Designing a nanobody against the chaperone SpaK

This site on SpaK, a type III secretion chaperone from Betaproteobacteria, poses a mixed chemical problem. It consists largely of loops, where greasy phenylalanine and proline rings lie beside exposed backbone, amides and acidic side chains. A binder has to cover the rings without leaving the polar groups cut off from both water and hydrogen-bond partners.

The target sequence: MDMQNLDIATLVKAALQHLGFPGGPVKDIDGHSTICFNFDDAPSIYLVKDEYSVWLWSRISEFNESAMAQYGNDLLTHLMEPQAYLQMGQPILAERDGYLEYRGALHQDFLQSPESFGFSLQSFFNSMSDAHEIVNR

The starting nanobody, 118 residues long: QVQLQESGGGLVQAGGSLRLSCAASGTIISLMYMGWYRQAPGKERELVAGINSDGLRLYADSVKSRFTISRDNAKNTVYLQMNSLKPEDTAVYYCAASKSGKEEPTYWGQGTQVTVSS

The two are predicted to dock like this:
């Protein structure tokens, strides 16, 4: 897929409609590579298009090494579940700037239509929210 | 038919707060998307905050953590609590409603002016 020709604003608009919102607030962010979805009760989702894929990522907690001993097994079990809409089949967990980040690149097949992209955004939201609950219980 | 009536706008100093209300009639707001939009002179109308029928709330970056959308189903009214107001928030604020799956809101109020002075 040619990522330079992908109309990310249109796909994001359709994904918002999948979540039960009209069009959504894509306009101001279209001037740069990052789009942010801000929720009340869940971590924000950041969307970044690069030359190779569309990435979704969220900060699900502050990084705390001693706290990981409490939730590590549950989090690893969660990460082992297949997520076919992701390019690598599973999300990536990383520490950045003192935060635990939940990241995933979308599989190219899920960038082909507004419906598949909307499904991917909702799937990521659900999966990320589950991880957020595990690490903040 | 569906009618939306905004209230609560006015003149306020920067750093202040306002609470906008949108009273709805002719529909049940808990079955709909409800949203607040704003339009400053010479600019396009933009989403400020929205709440879907499931209660999920979404905010523009420019108002994140300062504004809160809420609804009172018993009063069939949606609210926008605006805190830490900035001169850049000066605009006409519109309440809007639609059923899910629409590209744009179907119903609009007449708007209420919010002016934030420095």
């Amino acid at each position: 897929m040619d990522m330079q020709n992908l109309d990310i604003a249109t796909l994001v608009k359709a994904a918002l409609q999948h979540l039960g919102f009209p069009g959504g607030p894509v306009k101001d962010i279209d001037g740069h590579s990052t789009i942010c979805f801000n929720f009340d009760d869940a971590p924000s989702i950041y969307l970044v298009k690069d030359e190779y894929s569309v990435w979704l990522w969220s900060r699900i907690s502050e990084f705390n090494e001693s706290a990981m001993a409490q939730y590590g097994n549950d989090l690893l079990t969660h990460l082992m579940e297949p997520q076919a809409y992701l390019q690598m089949g599973q999300p990536i967990l990383a520490e950045r700037d003192g935060y635990l980040e939940y990241r995933g690149a979308l599989h190219q097949d899920f960038l082909q239509s507004p419906e598949s992209f909307g499904f991917s955004l909702q799937s990521f939201f659900n999966s990320m929210s589950d991880a957020h609950e595990i690490v903040n219980r | 038919q569906v009618q939306l009536q905004e209230s609560g706008g006015g003149l306020v100093q920067a750093g202040g707060s306002l609470r906008l209300s949108c009273a709805a009639s002719g529909t049940i707001i808990s079955l709909m998307y409800m949203g607040w939009y704003r339009q400053a002179p010479g600019k396009e109308r933009e989403l400020v905050a929205g709440i879907n029928s499931d209660g999920l709330r979404l905010y523009a970056d420019s108002v994140k953590s300062r504004f809160t959308i809420s609804r009172d189903n018993a009063k069939n009214t949606v609210y926008l609590q605006m805190n830490s107001l900035k001169p850049e928030d000066t605009a006409v604020y519109y309440c809007a409603a639609s059923k899910s799956g629409k590209e744009e809101p179907t119903y609009w109020g007449q708007g209420t002016q919010v002016t934030v002075s420095s």

Every structure here was predicted, and every effect on binding was computed from those models rather than measured. Numbering runs sequentially along each chain and follows no antibody scheme. All swaps were in the nanobody, and each mutant was built on and compared with the current lead, initially the starting design.

Threonine in place of Leu58 made predicted affinity much lower. This CDR2 leucine had rested against the target's Phe21 and Phe39, and the mutant could not be placed reliably on SpaK. A shorter, partly polar side chain probably covered those rings poorly.

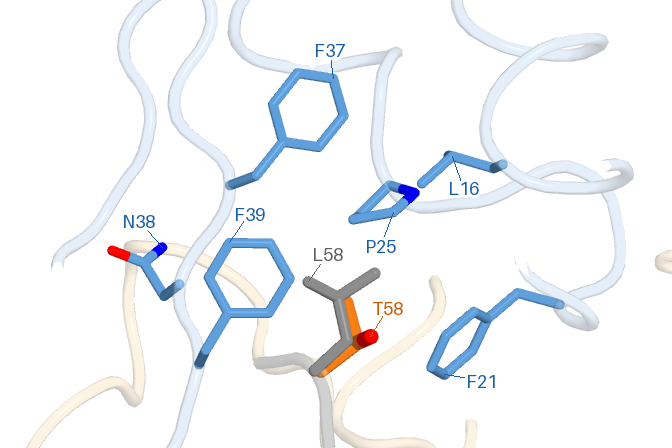
Threonine in place of Leu58, overlaid on the earlier pose near target Phe21 and Phe39, with the old side chain gray, the new one orange and target residues blue. Throughout, dashed lines are the polar contacts of just the one model drawn; a bond that most other predictions lack is treated as absent in the text.

With methionine in place of Leu56 and histidine in place of Leu58, the mutant came out far behind in the prediction. Both leucines had touched SpaK's Phe21 and Phe39, and no dependable binding mode remained. Polar histidine may have suited that patch badly, but the two swaps could not be judged separately.

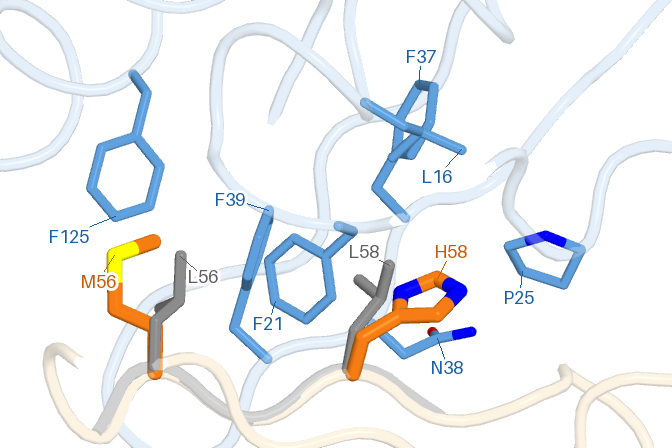
Methionine and histidine in place of Leu56 and Leu58, overlaid on the earlier pose near target Phe21, Phe37 and Phe39.

Phenylalanine in place of Tyr59 left predicted affinity about the same and was not kept. This CDR2 position lost its hydrogen bond to target Asp40, but retained its backbone bonds to target Asn38 and now lay along SpaK's Asn38, Phe39 and Asp40. The hydroxyl seemed dispensable.

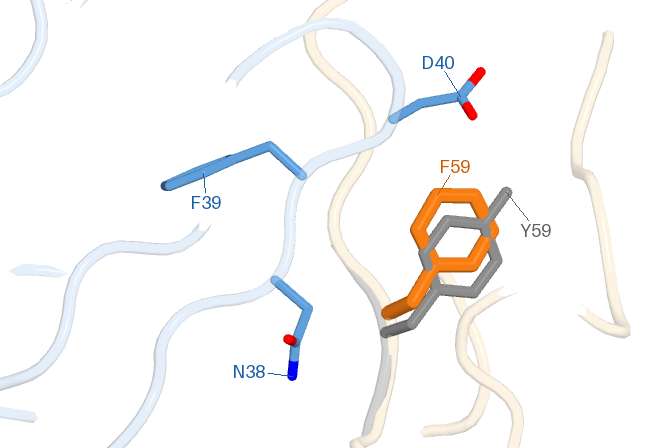
Phenylalanine in place of Tyr59, beside target Asn38, Phe39 and Asp40.

Tryptophan in place of Asn52, together with valine in place of Leu58, made the modelled interaction much weaker. Asn52 in CDR2 had hydrogen-bonded to the backbone of target Leu19 and, like Leu58, touched target Phe21. The mutant's placement was uncertain, so added bulk at 52 and lost reach at 58 were both plausible causes.

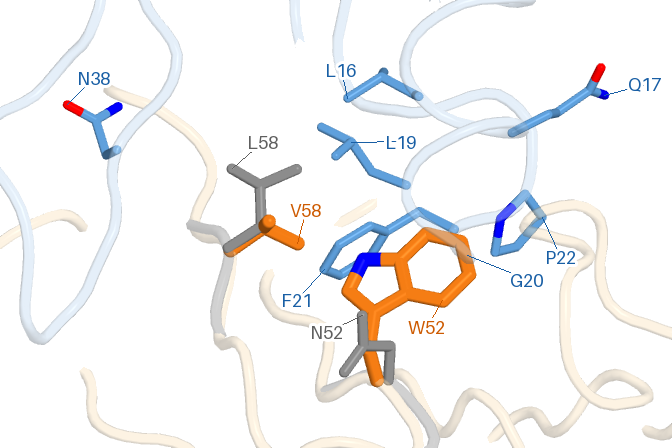
Tryptophan and valine in place of Asn52 and Leu58, overlaid on the earlier pose near target Leu19, Gly20 and Phe21.

A mutant with phenylalanine in place of Ile51 and aspartate in place of Glu103 fell far behind in the prediction. Ile51 in CDR2 had only grazed target Phe21, while Glu103 in CDR3 had made a salt bridge to target Lys13 and a backbone hydrogen bond to target Gly23. No convincing complex emerged to show whether the larger ring or the shorter acid was responsible.

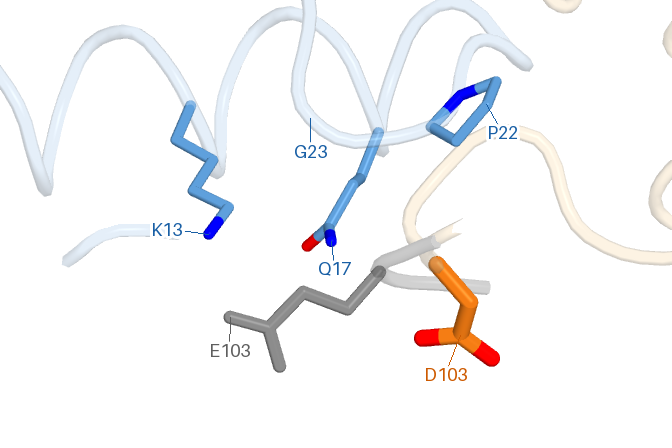
Aspartate in place of Glu103, overlaid on the earlier pose near target Lys13 and Gly23.

Aspartate in place of Gly50 lowered predicted affinity sharply. The CDR2 glycine had sat just within reach of target Phe21, and the mutant found no reliable fit. There was probably little room for a side chain, particularly a charged one.

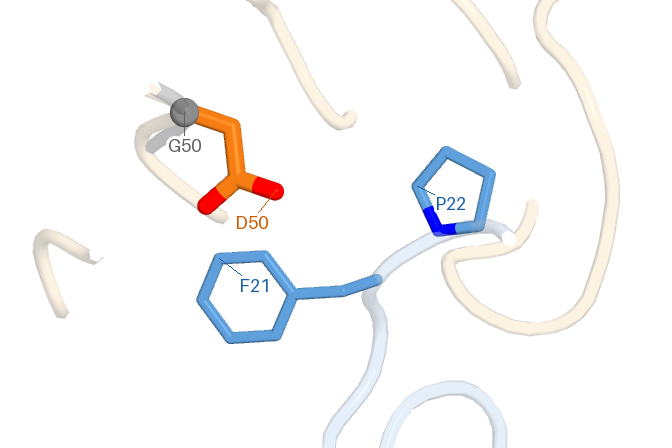
Aspartate in place of Gly50, overlaid on the earlier pose near target Phe21 and Pro22.

Lysine in place of Arg57 gave higher predicted affinity, and this mutant became the current lead. At this CDR2 position, both residues lay against target Asp40 and formed a salt bridge with it, so the contacts did not explain the gain.

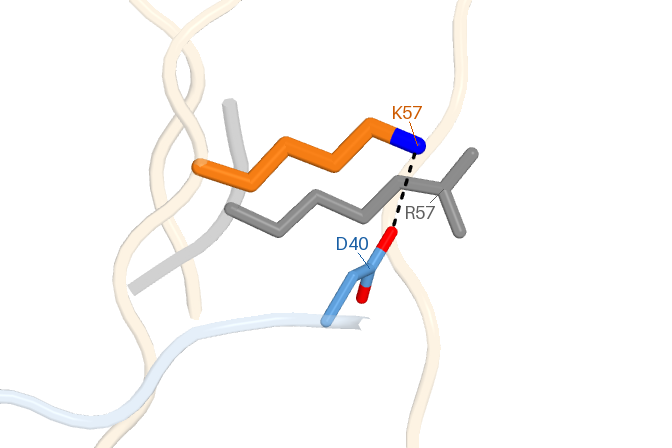
Lysine in place of Arg57, beside target Asp40.

With tyrosine in place of Asn52, the modelled interaction got much weaker, and no trustworthy arrangement was found. Asparagine's small amide had reached the backbone of target Leu19 while fitting beside target Phe21. An aromatic ring probably could not do both, which would also fit the earlier tryptophan mutant.

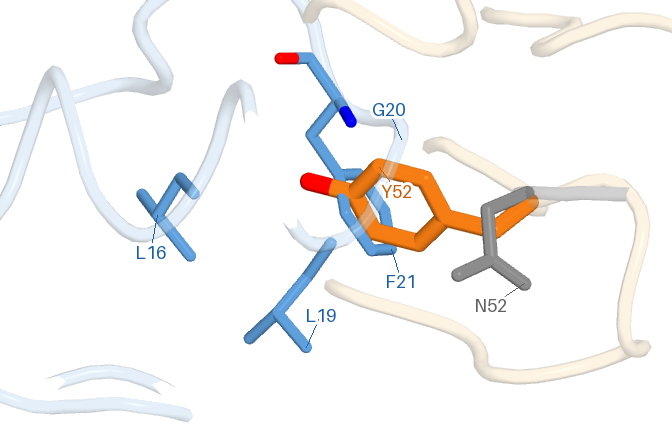
Tyrosine in place of Asn52, overlaid on the earlier pose near target Leu19, Gly20 and Phe21.

Tryptophan in place of Leu56 plus isoleucine in place of Leu58 came out far behind in the prediction. The leucines' fit against target Phe21 and Phe39 gave way to an uncertain complex. Both replacements were hydrophobic, suggesting that shape mattered at one or both positions.

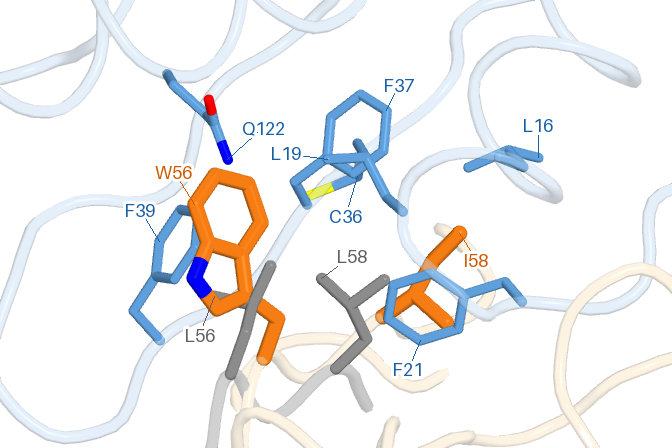
Tryptophan and isoleucine in place of Leu56 and Leu58, near target Phe21, Phe39 and Gln122.

Tyrosine in place of Leu56, on its own, made predicted affinity much lower and left the binding mode unresolved. A flat, rigid ring apparently could not settle against target Phe21 and Phe39 as leucine had.

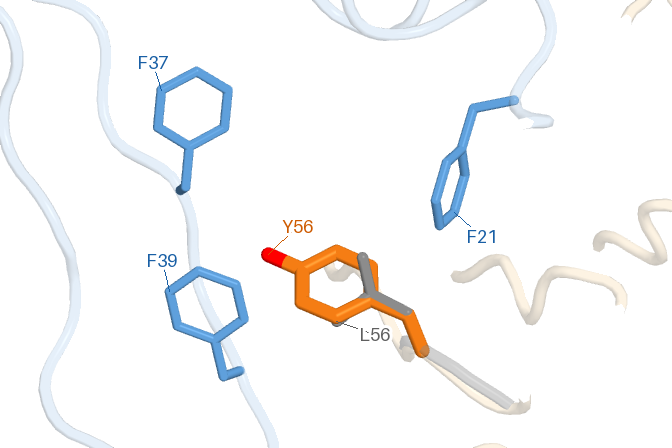
Tyrosine in place of Leu56, overlaid on the earlier pose near target Phe21, Phe37 and Phe39.

Serine in place of Tyr33 and glutamate in place of Lys102 made the modelled interaction much stronger, and both joined Lys57 in the current lead. In CDR1, Tyr33 had leaned on target Phe21 and Pro22, whereas serine sat against target Gly20. Position 102 in CDR3 only brushed SpaK before and after.

Elsewhere, the nanobody's Leu56 reached target Phe125, its Ser98 met target Pro22, and its Ser100 hydrogen-bonded to the backbone of target His18. Hydrogen bonds from Tyr59 to target Asp40 and from Glu103 to target Gly23 disappeared. Removing the large ring may have let the loops reseat, although neither swap was tested alone.

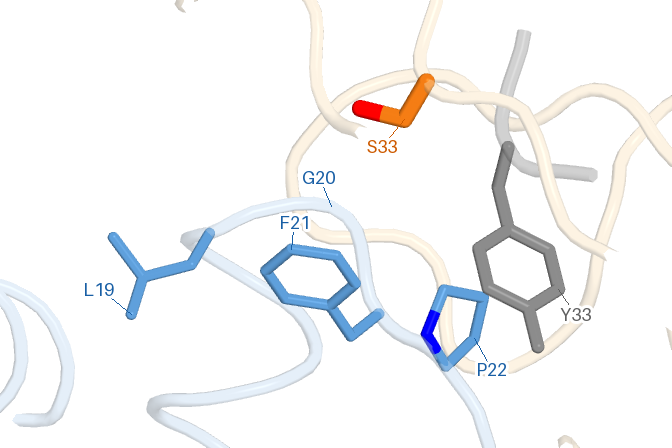
Serine in place of Tyr33, near target Gly20, Phe21 and Pro22.

Proline in place of Lys57 put the mutant far behind in the prediction, with no credible placement on SpaK. It removed the charge that had paired with target Asp40, and its ring may also have distorted the backbone between the nanobody's Leu56 and Leu58.

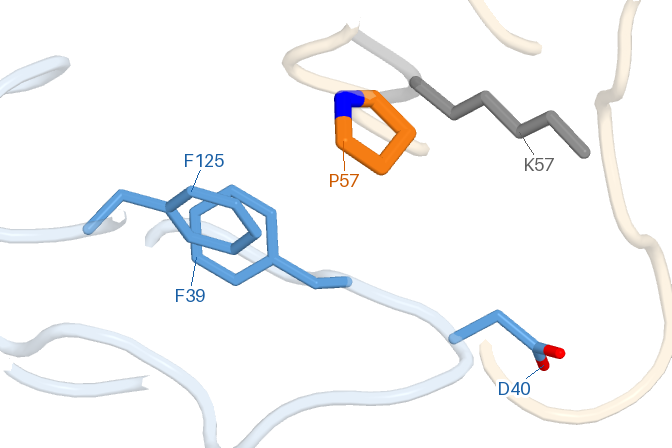
Proline in place of Lys57, near target Phe39, Asp40 and Phe125.

Isoleucine in place of Tyr59 raised predicted affinity and was carried into the current lead. It still lay along SpaK's Asn38, Phe39 and Asp40, keeping the backbone-to-backbone bond with Asn38 but losing the bond to that residue's side chain. The nanobody's Lys57 gained a backbone pairing with target Asp40, while target Gln122 picked up a hydrogen bond from Asn52 and contact with Leu56. The smaller side chain, a good fit for extended backbone, perhaps helped CDR2 settle closer.

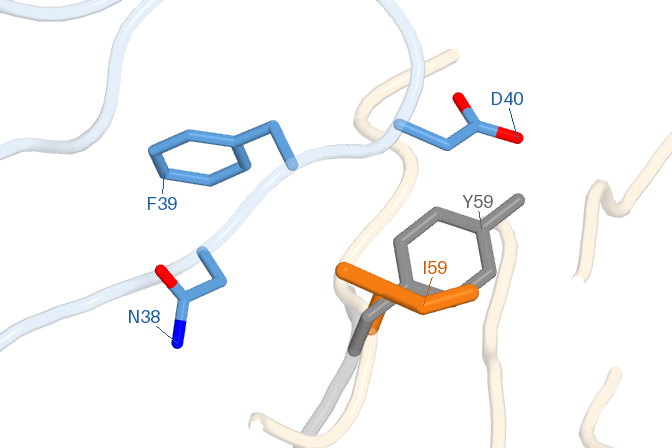
Isoleucine in place of Tyr59, beside target Asn38, Phe39 and Asp40.

With asparagine in place of both Leu56 and Glu104, the modelled interaction got weaker. Leu56 had touched SpaK's Phe21, Phe39, Gln122 and Phe125, whereas Asn56 offered only a hydrogen bond to Gln122. The nanobody's Leu47 traded target Phe21 for Gly23, and its Asn52 and Ile69 lost bonds to target Gln122 and Asp40, respectively. Position 104 in CDR3 stayed marginal, so lost hydrophobic contact at 56 was the likelier cause, though unproven.

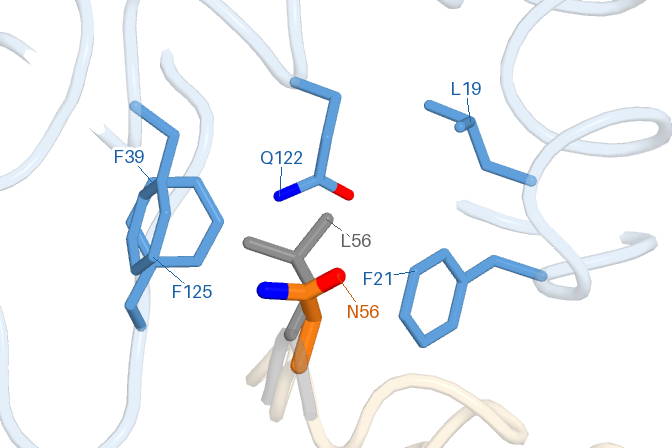
Asparagine in place of Leu56, near target Phe21, Phe39, Gln122 and Phe125.

Leucine in place of Ile59 came out roughly level in the prediction, so isoleucine stayed. The backbone bond to target Asn38 and the contacts along target Asn38 to Asp40 persisted, suggesting that the branching pattern mattered little here.

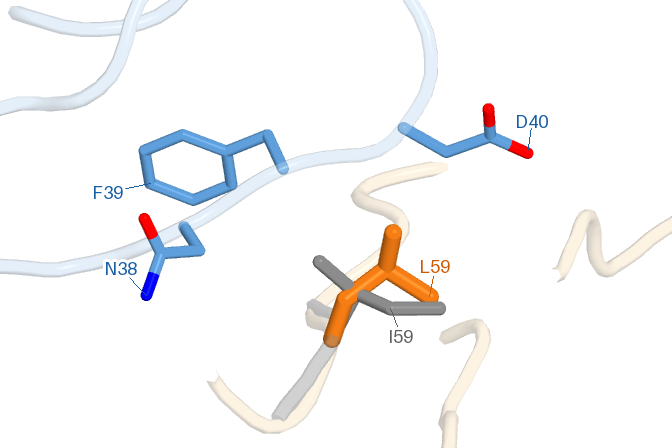
Leucine in place of Ile59, beside target Asn38, Phe39 and Asp40.

Tyrosine in place of Ser33, with serine in place of Glu102, gave much lower predicted affinity. The ring returned to target Phe21 and Pro22. The nanobody's Ser102 and Glu103 gained backbone bonds to target Gly23 and Gly24, and Glu103 formed a salt bridge with target Lys13. However, its Tyr37 and Asn52 lost hydrogen bonds to target Pro22 and Gln122, and its Leu47 left target Phe21. This fitted the idea that a ring at 33 hindered seating, but position 102 had again changed alongside it.

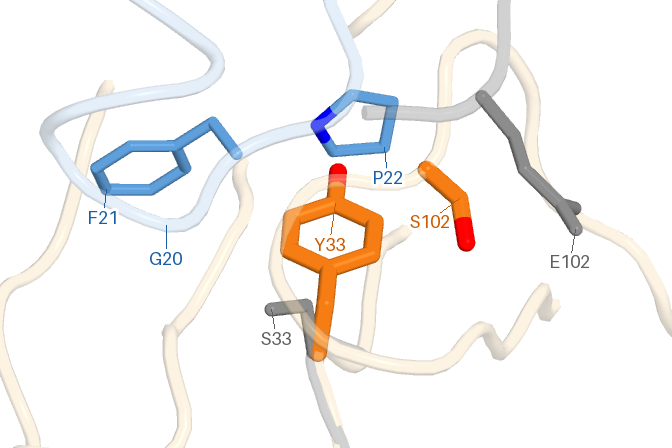
Tyrosine and serine in place of Ser33 and Glu102, with the old binder overlaid on the new pose near target Gly20, Phe21 and Pro22.

The best design overall carried Ser33, Lys57, Ile59 and Glu102. Its predicted affinity was much higher than the starting design's, and its interface was modelled with confidence.

Its sequence: QVQLQESGGGLVQAGGSLRLSCAASGTIISLMSMGWYRQAPGKERELVAGINSDGLKLIADSVKSRFTISRDNAKNTVYLQMNSLKPEDTAVYYCAASKSGEEEPTYWGQGTQVTVSS

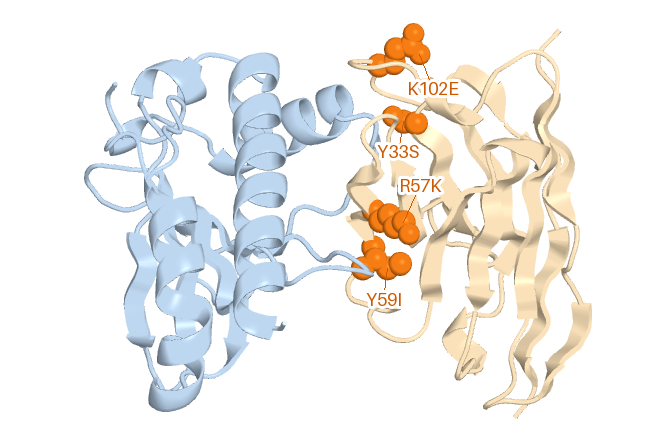
The whole final complex, with SpaK pale blue, the nanobody pale orange and side chains that differ from the start as orange spheres.

The predictions favored an interface built around CDR2. Leucines at 56 and 58 covered SpaK's Phe21 and Phe39, with glycine at 50 and a small hydrogen-bonding asparagine at 52 nearby. Lysine was preferred at 57, beside target Asp40, and isoleucine or leucine at 59, whose backbone paired with target Asn38. In the framework, Asp61 and Lys64 also bonded to that asparagine, while Tyr37 and Leu47 joined CDR3 along the stretch from target Gln17 to Gly24. Serine at 33 and glutamate at 102 were favored as a pair.

The predictions argued against aromatic rings at 52 or 56, aspartate at 50 and proline at 57. Every mutant that replaced Leu56 or Leu58 came out behind in the prediction, so those leucines were the clearest residues to preserve.